Researcher: The target is a DUF4224 domain-containing protein from Xanthomonas, possibly just one domain of it: MPQLCLSRDEIAELCRSPQRARQARFLQQNGIRHYLDAYGWPVVLRSAVEPTEKQKPAIPEWKSNKAP

The starting design is a 94-residue minibinder: SPLASPAEIEAMQTNLRINMALYRLYRRRYKRLAASPGAGSPAGRRRIARLKRVMGAFMERQRFWRRLIRANGATPQDDGAEEEEADWRRIAAS

Predicted starting complex, target first:
Amino acid sequence: MPQLCLSRDEIAELCRSPQRARQARFLQQNGIRHYLDAYGWPVVLRSAVEPTEKQKPAIPEWKSNKAP
Amino acid sequence: SPLASPAEIEAMQTNLRINMALYRLYRRRYKRLAASPGAGSPAGRRRIARLKRVMGAFMERQRFWRRLIRANGATPQDDGAEEEEADWRRIAAS
């Protein structure tokens, strides 16, 4: 059965770090929706990274930094 | 419109890397499922088809980010991208 959340190993691969603080920082900096458990480990639902189950995959919104 | 700043280009490169990593995570799930007992069953085929749709979406996102990076005069940081695209074509055709 598909898991609702990414595994800890999958999160480590996505964030390129095994350290929970670096993982959380990576997720925050890149706008990936997540939660932190009681011990600070990221929790990432698969729906946060998978495209909508529609015919056309969604293009991620891109936005440059705001001017001054 | 002016070209993106170095910081903005780095954000684009990071998004490309994210979607390459997501492709690889789901490719491993696909390979495990395809090799499992019951992969040829109707339920197994549906689960495999779903994984392939998700992998295809990550490939489309990678293409989007590569185009944006190039449009801003930079080179995508995507070692192995050609082999990964060829691998995807074989999976998609299977």
């Amino acid at each position: 059965m598909p898991q609702l959340c990414l595994s800890r190993d999958e999160i480590a691969e996505l964030c390129r770090s095994p350290q929970r603080a670096r993982q959380a920082r990576f997720l925050q900096q890149n706008g990936i929706r997540h939660y932190l458990d009681a011990y600070g480990w990221p929790v990432v639902l698969r729906s946060a990274v998978e495209p909508t189950e529609k015919q056309k995959p969604a293009i991620p919104e891109w936005k440059s930094n705001k001017a001054p | 419109s002016p070209l993106a700043s170095p910081a903005e280009i780095e954000a684009m490169q990071t998004n490309l890397r994210i979607n390459m990593a997501l492709y690889r995570l789901y490719r491993r799930r696909y390979k495990r499922l395809a090799a499992s007992p019951g992969a040829g069953s109707p339920a197994g085929r549906r689960r495999i088809a779903r994984l392939k749709r998700v992998m295809g979406a990550f490939m489309e996102r990678q293409r989007f980010w590569r185009r944006l990076i190039r449009a801003n005069g930079a080179t995508p940081q995507d070692d192995g991208a050609e082999e990964e695209e060829a691998d995807w074509r074989r999976i998609a055709a299977s």

Where do they meet?

Modeller: Binder helix 1 covers the target's hydrophobic Leu14, Phe26 and Val49, near its charged Glu10, Glu13, Arg16 and Arg46. Helix 2 lies against target Glu50, Pro51 and Trp62. Every structure and binding outcome here is predicted, and none is measured.

Researcher: Binder Phe58, in helix 2, rests against target Val49, Glu50 and Pro51. Would you expect p.Phe58Trp to destabilise the complex?

Modeller: Yes, it is predicted to be greatly destabilised. No reliable binding arrangement emerges, perhaps because the larger indole cannot fit.

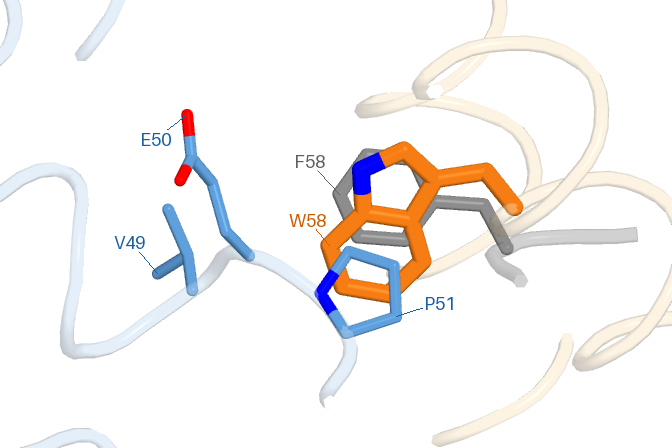
The p.Phe58Trp site, with the old side chain gray, the new one orange, and target Val49, Glu50 and Pro51 blue. These views use one predicted model apiece and draw its polar contacts as dashes; the text counts only contacts that most of the models share.

Researcher: Binder Glu82, in helix 3, has no steady target contact. Does p.Glu82Asp make a stronger partner?

Modeller: No, an equivalent one is predicted. Asp82 also makes no steady contact, and new contacts elsewhere bring no evident benefit.

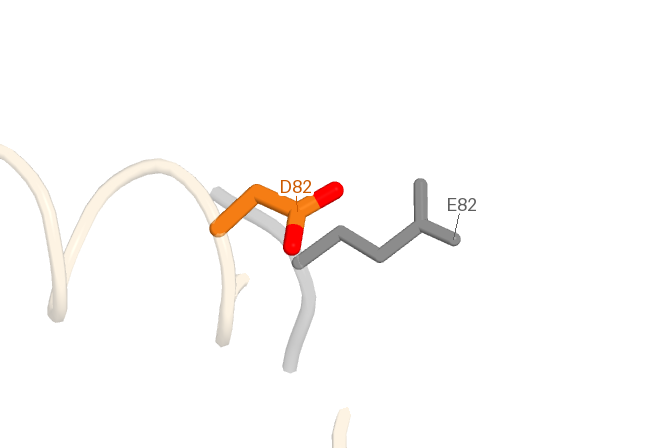
The p.Glu82Asp site, with no target residue close enough to draw.

Researcher: Binder Arg47, in helix 2, also lacks a steady contact. Does the p.Arg47Glu variant outperform the start?

Modeller: Yes, it is predicted to bind better, and the mutation is kept. Glu47 forms a salt bridge with target Arg46, so the charge reversal probably adds attraction.

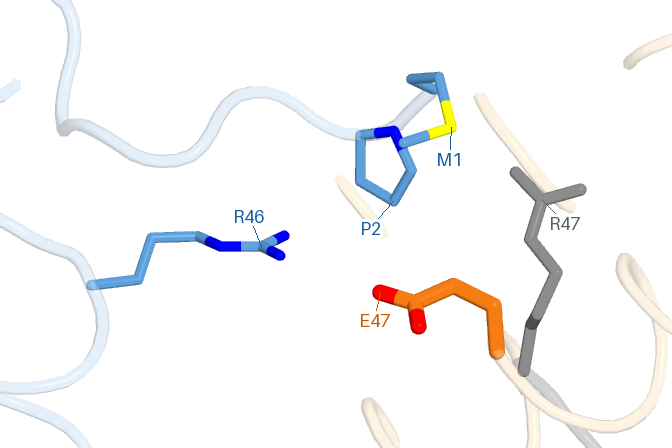
The p.Arg47Glu site, with target Met1, Pro2 and Arg46.

Researcher: Binder Arg17, in helix 1, lies against target Arg16. Does p.Arg17His give better affinity than the best design so far?

Modeller: Yes, far better predicted affinity, and it carries forward. His17 still touches target Arg16 and hydrogen-bonds to the target's Leu14 backbone. Removing repulsion between two positive charges probably helps.

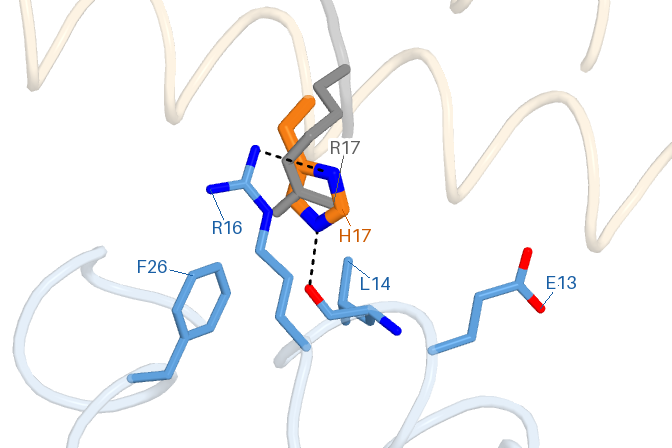
The p.Arg17His site, with target Glu13, Leu14, Arg16 and Phe26.

Researcher: Binder Arg24, in helix 1, grazes target Glu13. Following p.Arg24Pro, how does binding compare?

Modeller: It is predicted to be far worse. Pro24 also grazes that glutamate, but binder Arg29 loses a salt bridge with target Glu10. Proline lacks a backbone amide hydrogen and probably distorts the helix.

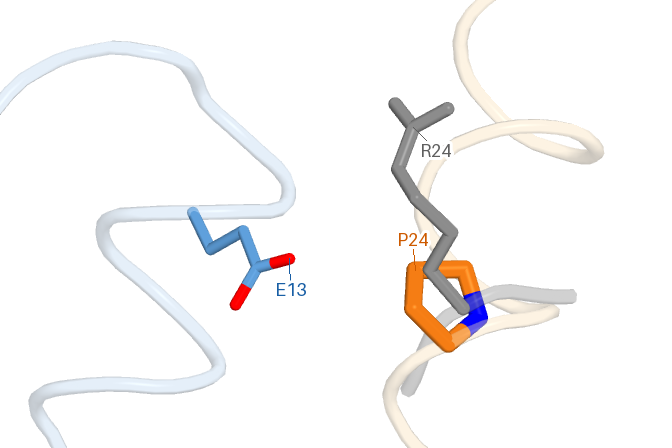
The p.Arg24Pro site, with target Glu13.

Researcher: Binder His17 contacts the target's Arg16 and Leu14 backbone. Would p.His17Trp destabilise the complex?

Modeller: No, the prediction is a more stable complex, so Trp17 stays. The contacts are the same and do not explain the gain, though the broader ring may cover target Arg16 more fully.

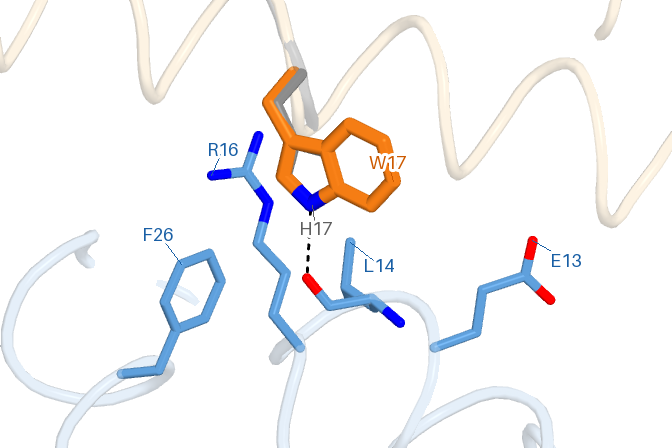
The p.His17Trp site, with target Glu13, Leu14, Arg16 and Phe26.

Researcher: Binder Phe64, in helix 2, touches target Ile59 and Pro60. Does p.Phe64Met give the target a stronger partner?

Modeller: No, the modelled partners are equivalent, and Phe64 remains. Met64 meets target Ala58 and Pro60, apparently trading one hydrophobic contact for another.

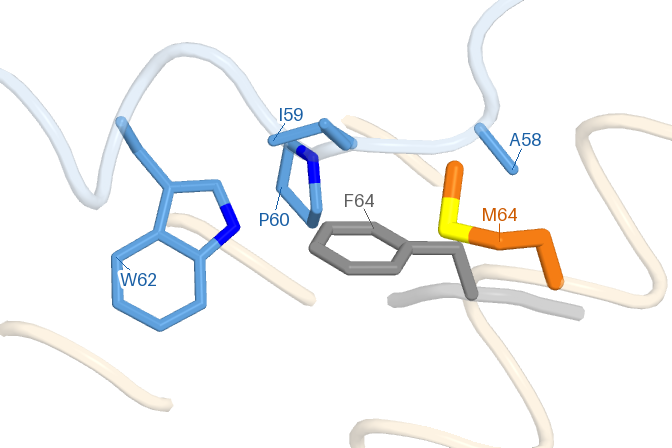
The p.Phe64Met site, with target Ala58, Ile59, Pro60 and Trp62.

Researcher: In helix 2, binder Arg61 touches target Pro51 and Pro60 and hydrogen-bonds to the target's Ala58 backbone. Binder Trp65 rests on target Pro60 and Trp62. Does combining p.Arg61Asn and p.Trp65Tyr outperform the best design so far?

Modeller: No, it is predicted to underperform by a wide margin. The binder shifts, both new residues meet target Pro57, and binder Leu68 leaves target Trp62. Smaller side chains may hold this stretch poorly, but neither mutation can be blamed alone.

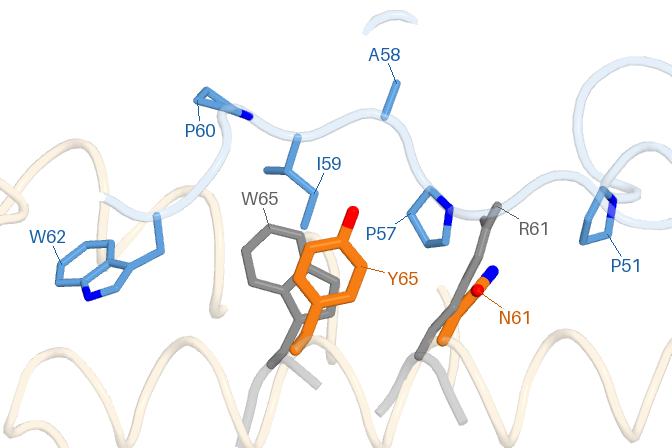
The p.Arg61Asn and p.Trp65Tyr sites, with target Pro51, Pro57, Ala58, Pro60 and Trp62.

Researcher: Binder Leu25, in helix 1, sits against target Glu10 and Glu13. Does p.Leu25His improve affinity?

Modeller: No, computed affinity is poorer. His25 hydrogen-bonds to the target's Glu13 and Glu10 backbone, but binder Phe58 loses contact with target Val49. The new bonds may not repay the cost of taking polar groups out of water.

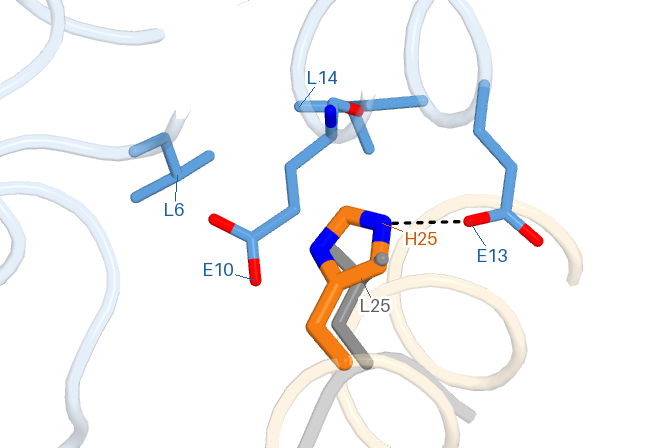
The p.Leu25His site, with target Leu6, Glu10, Glu13 and Leu14.

Researcher: Binder Ile18, in helix 1, nestles among target Leu14, Phe26, Asn30 and Ile32. How does binding compare after p.Ile18Met?

Modeller: It is expected to be worse. Met18 keeps those contacts except Ile32, while binder Arg24 gains a salt bridge with target Glu13. Flexible methionine probably fits less snugly than branched isoleucine.

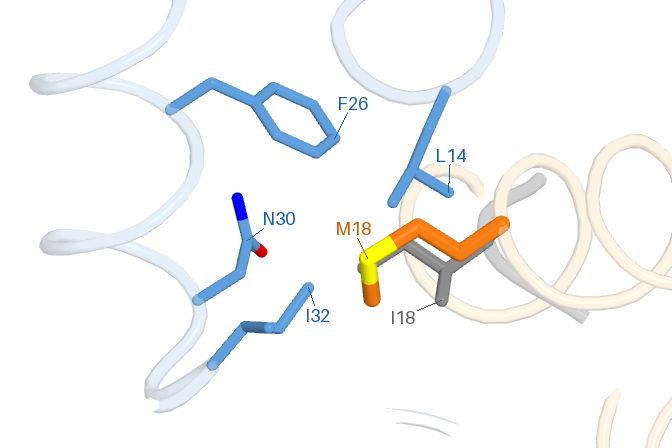
The p.Ile18Met site, with target Leu14, Phe26, Asn30 and Ile32.

Researcher: Binder Leu25 touches target Glu10 and Glu13. One turn along, binder Arg29 pairs with target Glu10 but sits near target Arg46. Would p.Leu25Ile with p.Arg29Thr destabilise the complex?

Modeller: No, it is predicted to be stabilised, and both are kept. Ile25 rests on target Glu10, while Thr29 only brushes target Glu10 and Arg46. The binder shifts, bringing its Tyr26 onto target Val49 and losing contacts with target Pro60 and Trp62. Relieved charge repulsion may contribute, though neither mutation is tested alone.

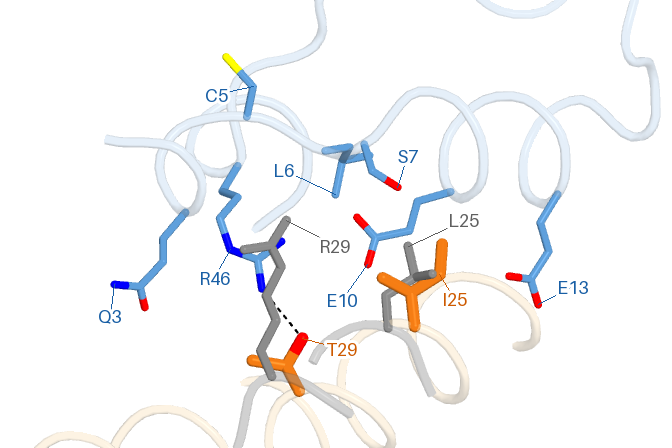
The p.Leu25Ile and p.Arg29Thr sites, with target Leu6, Glu10, Glu13 and Arg46.

Researcher: Binder Ala57, in helix 2, touches target Pro51. Does p.Ala57Glu make a stronger partner?

Modeller: No, an equivalent one is expected, so Ala57 stays. Glu57 keeps that contact, with its charge perhaps left in water.

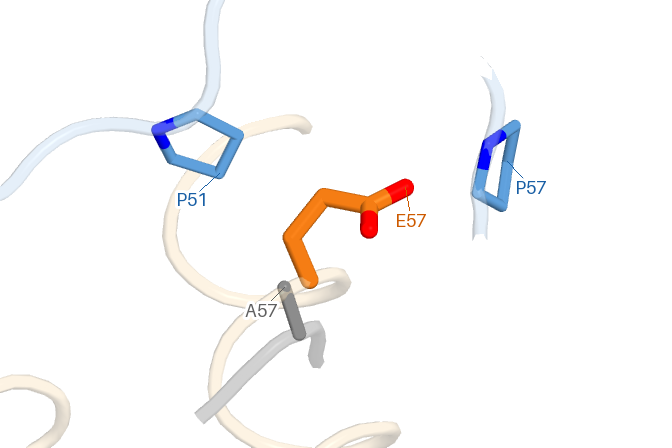
The p.Ala57Glu site, with target Pro51 and Pro57.

Researcher: Binder Ala71, in helix 2, makes no lasting target contact. Does the p.Ala71Tyr variant outperform the best design so far?

Modeller: No, they are predicted to perform alike, and Ala71 remains. Tyr71 skims target Lys63, and binder Glu8 and Met12 regain target Trp62. These contacts may be too peripheral to matter.

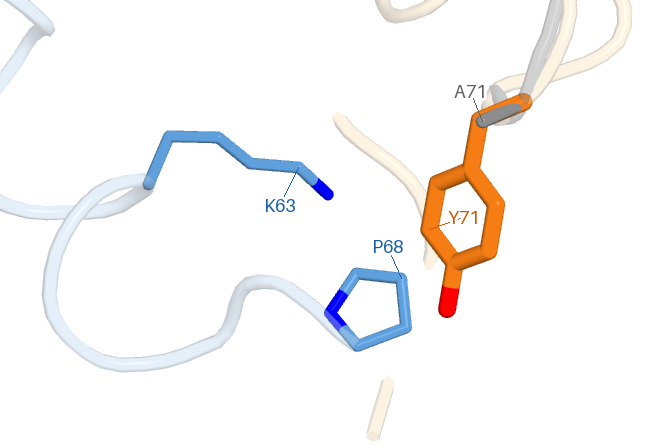
The p.Ala71Tyr site, with the old binder overlaid on the new pose, beside target Lys63 and Pro68.

Researcher: Binder Thr29 lightly touches target Glu10 and Arg46. Does p.Thr29Tyr give better affinity?

Modeller: No, predicted affinity is about equal, so Thr29 stays. Tyr29 hydrogen-bonds to target Glu10, but binder Arg50 now lies near target Arg46, possibly offsetting that gain.

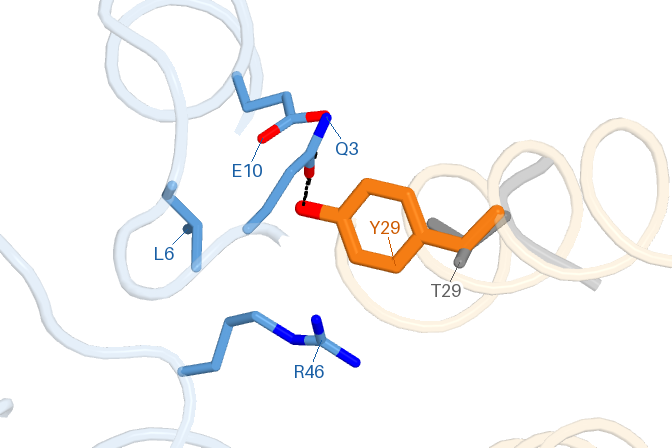
The p.Thr29Tyr site, with target Gln3, Leu6, Glu10 and Arg46.

Researcher: Binder Tyr26, in helix 1, lies against target Arg46, Val49 and Glu50, hydrogen-bonding to the last. Binder Val54, in helix 2, touches the same glutamate. Following p.Tyr26Gln and p.Val54Lys, how does binding compare?

Modeller: Modelled binding is worse. Lys54 forms a salt bridge with target Glu50, but the binder shifts, Gln26 finds no steady contact, and binder Phe58 leaves target Val49. Lost aromatic packing may outweigh the bridge, though the two mutations' effects cannot be separated.

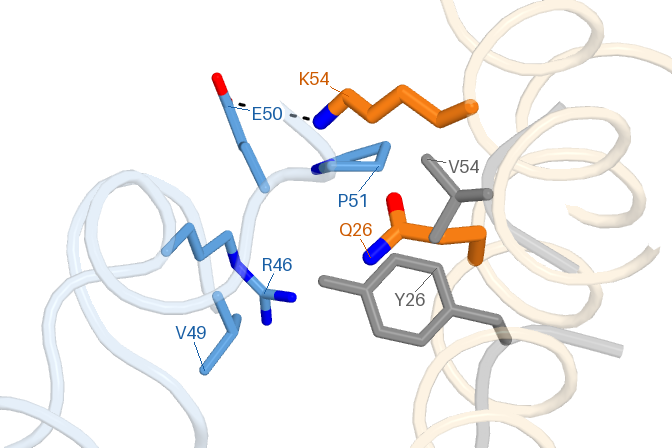
The p.Tyr26Gln and p.Val54Lys sites, with target Arg46, Val49, Glu50 and Pro51.

Researcher: Binder Ile18 now contacts target Leu14, Phe26 and Asn30. Would you expect p.Ile18Ser to destabilise the complex?

Modeller: Yes, that is the prediction. Ser18 scarcely reaches target Leu14 and Phe26, and binder Trp17 loses its hydrogen bond to the target backbone. Like methionine, small polar serine probably fails to match isoleucine's fit.

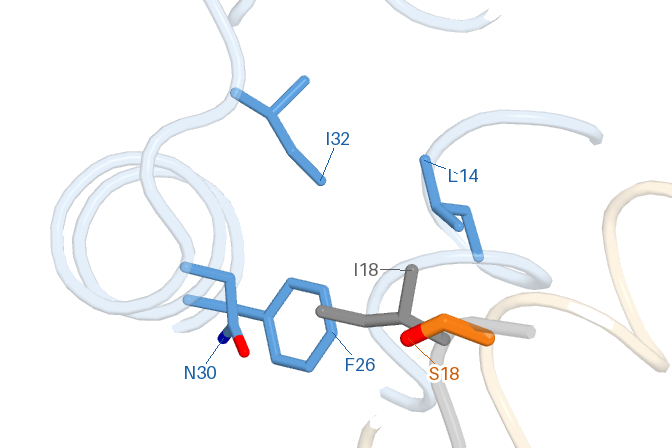
The p.Ile18Ser site, with target Leu14, Phe26, Asn30 and Ile32.

Researcher: Binder Phe64 now rests on target Trp62. Does p.Phe64Val make a stronger partner?

Modeller: No, an equivalent one is predicted, and Phe64 stays. The binder shifts and Val64 meets target Ile59, suggesting that this stretch accommodates various hydrophobic side chains.

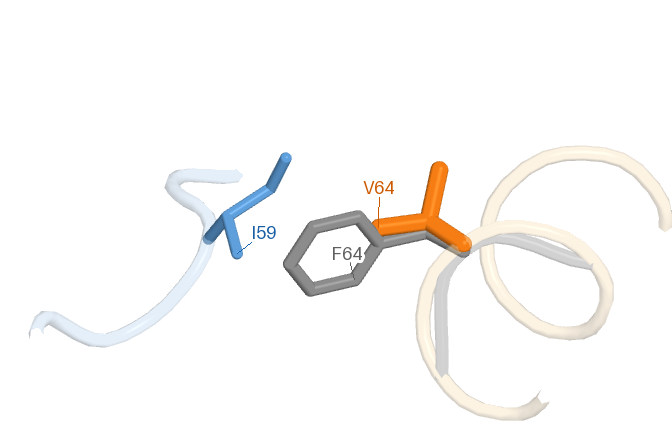
The p.Phe64Val site, with the old binder overlaid on the new pose, beside target Ile59.

Researcher: Which design is best overall?

Modeller: The one carrying p.Arg17Trp, p.Leu25Ile, p.Arg29Thr and p.Arg47Glu. Its interface is confidently modelled, and it is predicted to bind far better than the start: SPLASPAEIEAMQTNLWINMALYRIYRRTYKRLAASPGAGSPAGRREIARLKRVMGAFMERQRFWRRLIRANGATPQDDGAEEEEADWRRIAAS

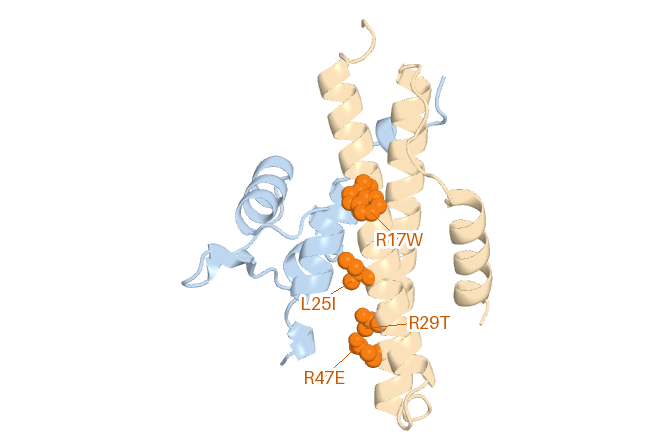
The final complex, with the target pale blue, the binder pale orange, and side chains that differ from the start as orange spheres.

Researcher: What does this target want from a binder?

Modeller: The predictions favor close hydrophobic packing, with binder Ile18 on target Leu14 and Phe26, and binder Leu22, Tyr26 and Phe58 around target Val49. Near the target's arginines, they favor an uncharged aromatic at binder position 17, preferably tryptophan, and glutamate at 47. Isoleucine at 25 is favored together with a neutral residue at 29. Binder Arg28 and Arg50 pair with target Glu13 and Glu50, though neither is varied.

Binder positions 57, 64, 71 and 82 tolerate the substitutions tried. The predictions disfavor proline at 24, histidine at 25, tryptophan at 58, and methionine or serine at 18, along with the paired changes at 26 and 54 and at 61 and 65. They favor preserving snug packing over adding a hydrogen bond or salt bridge at its expense.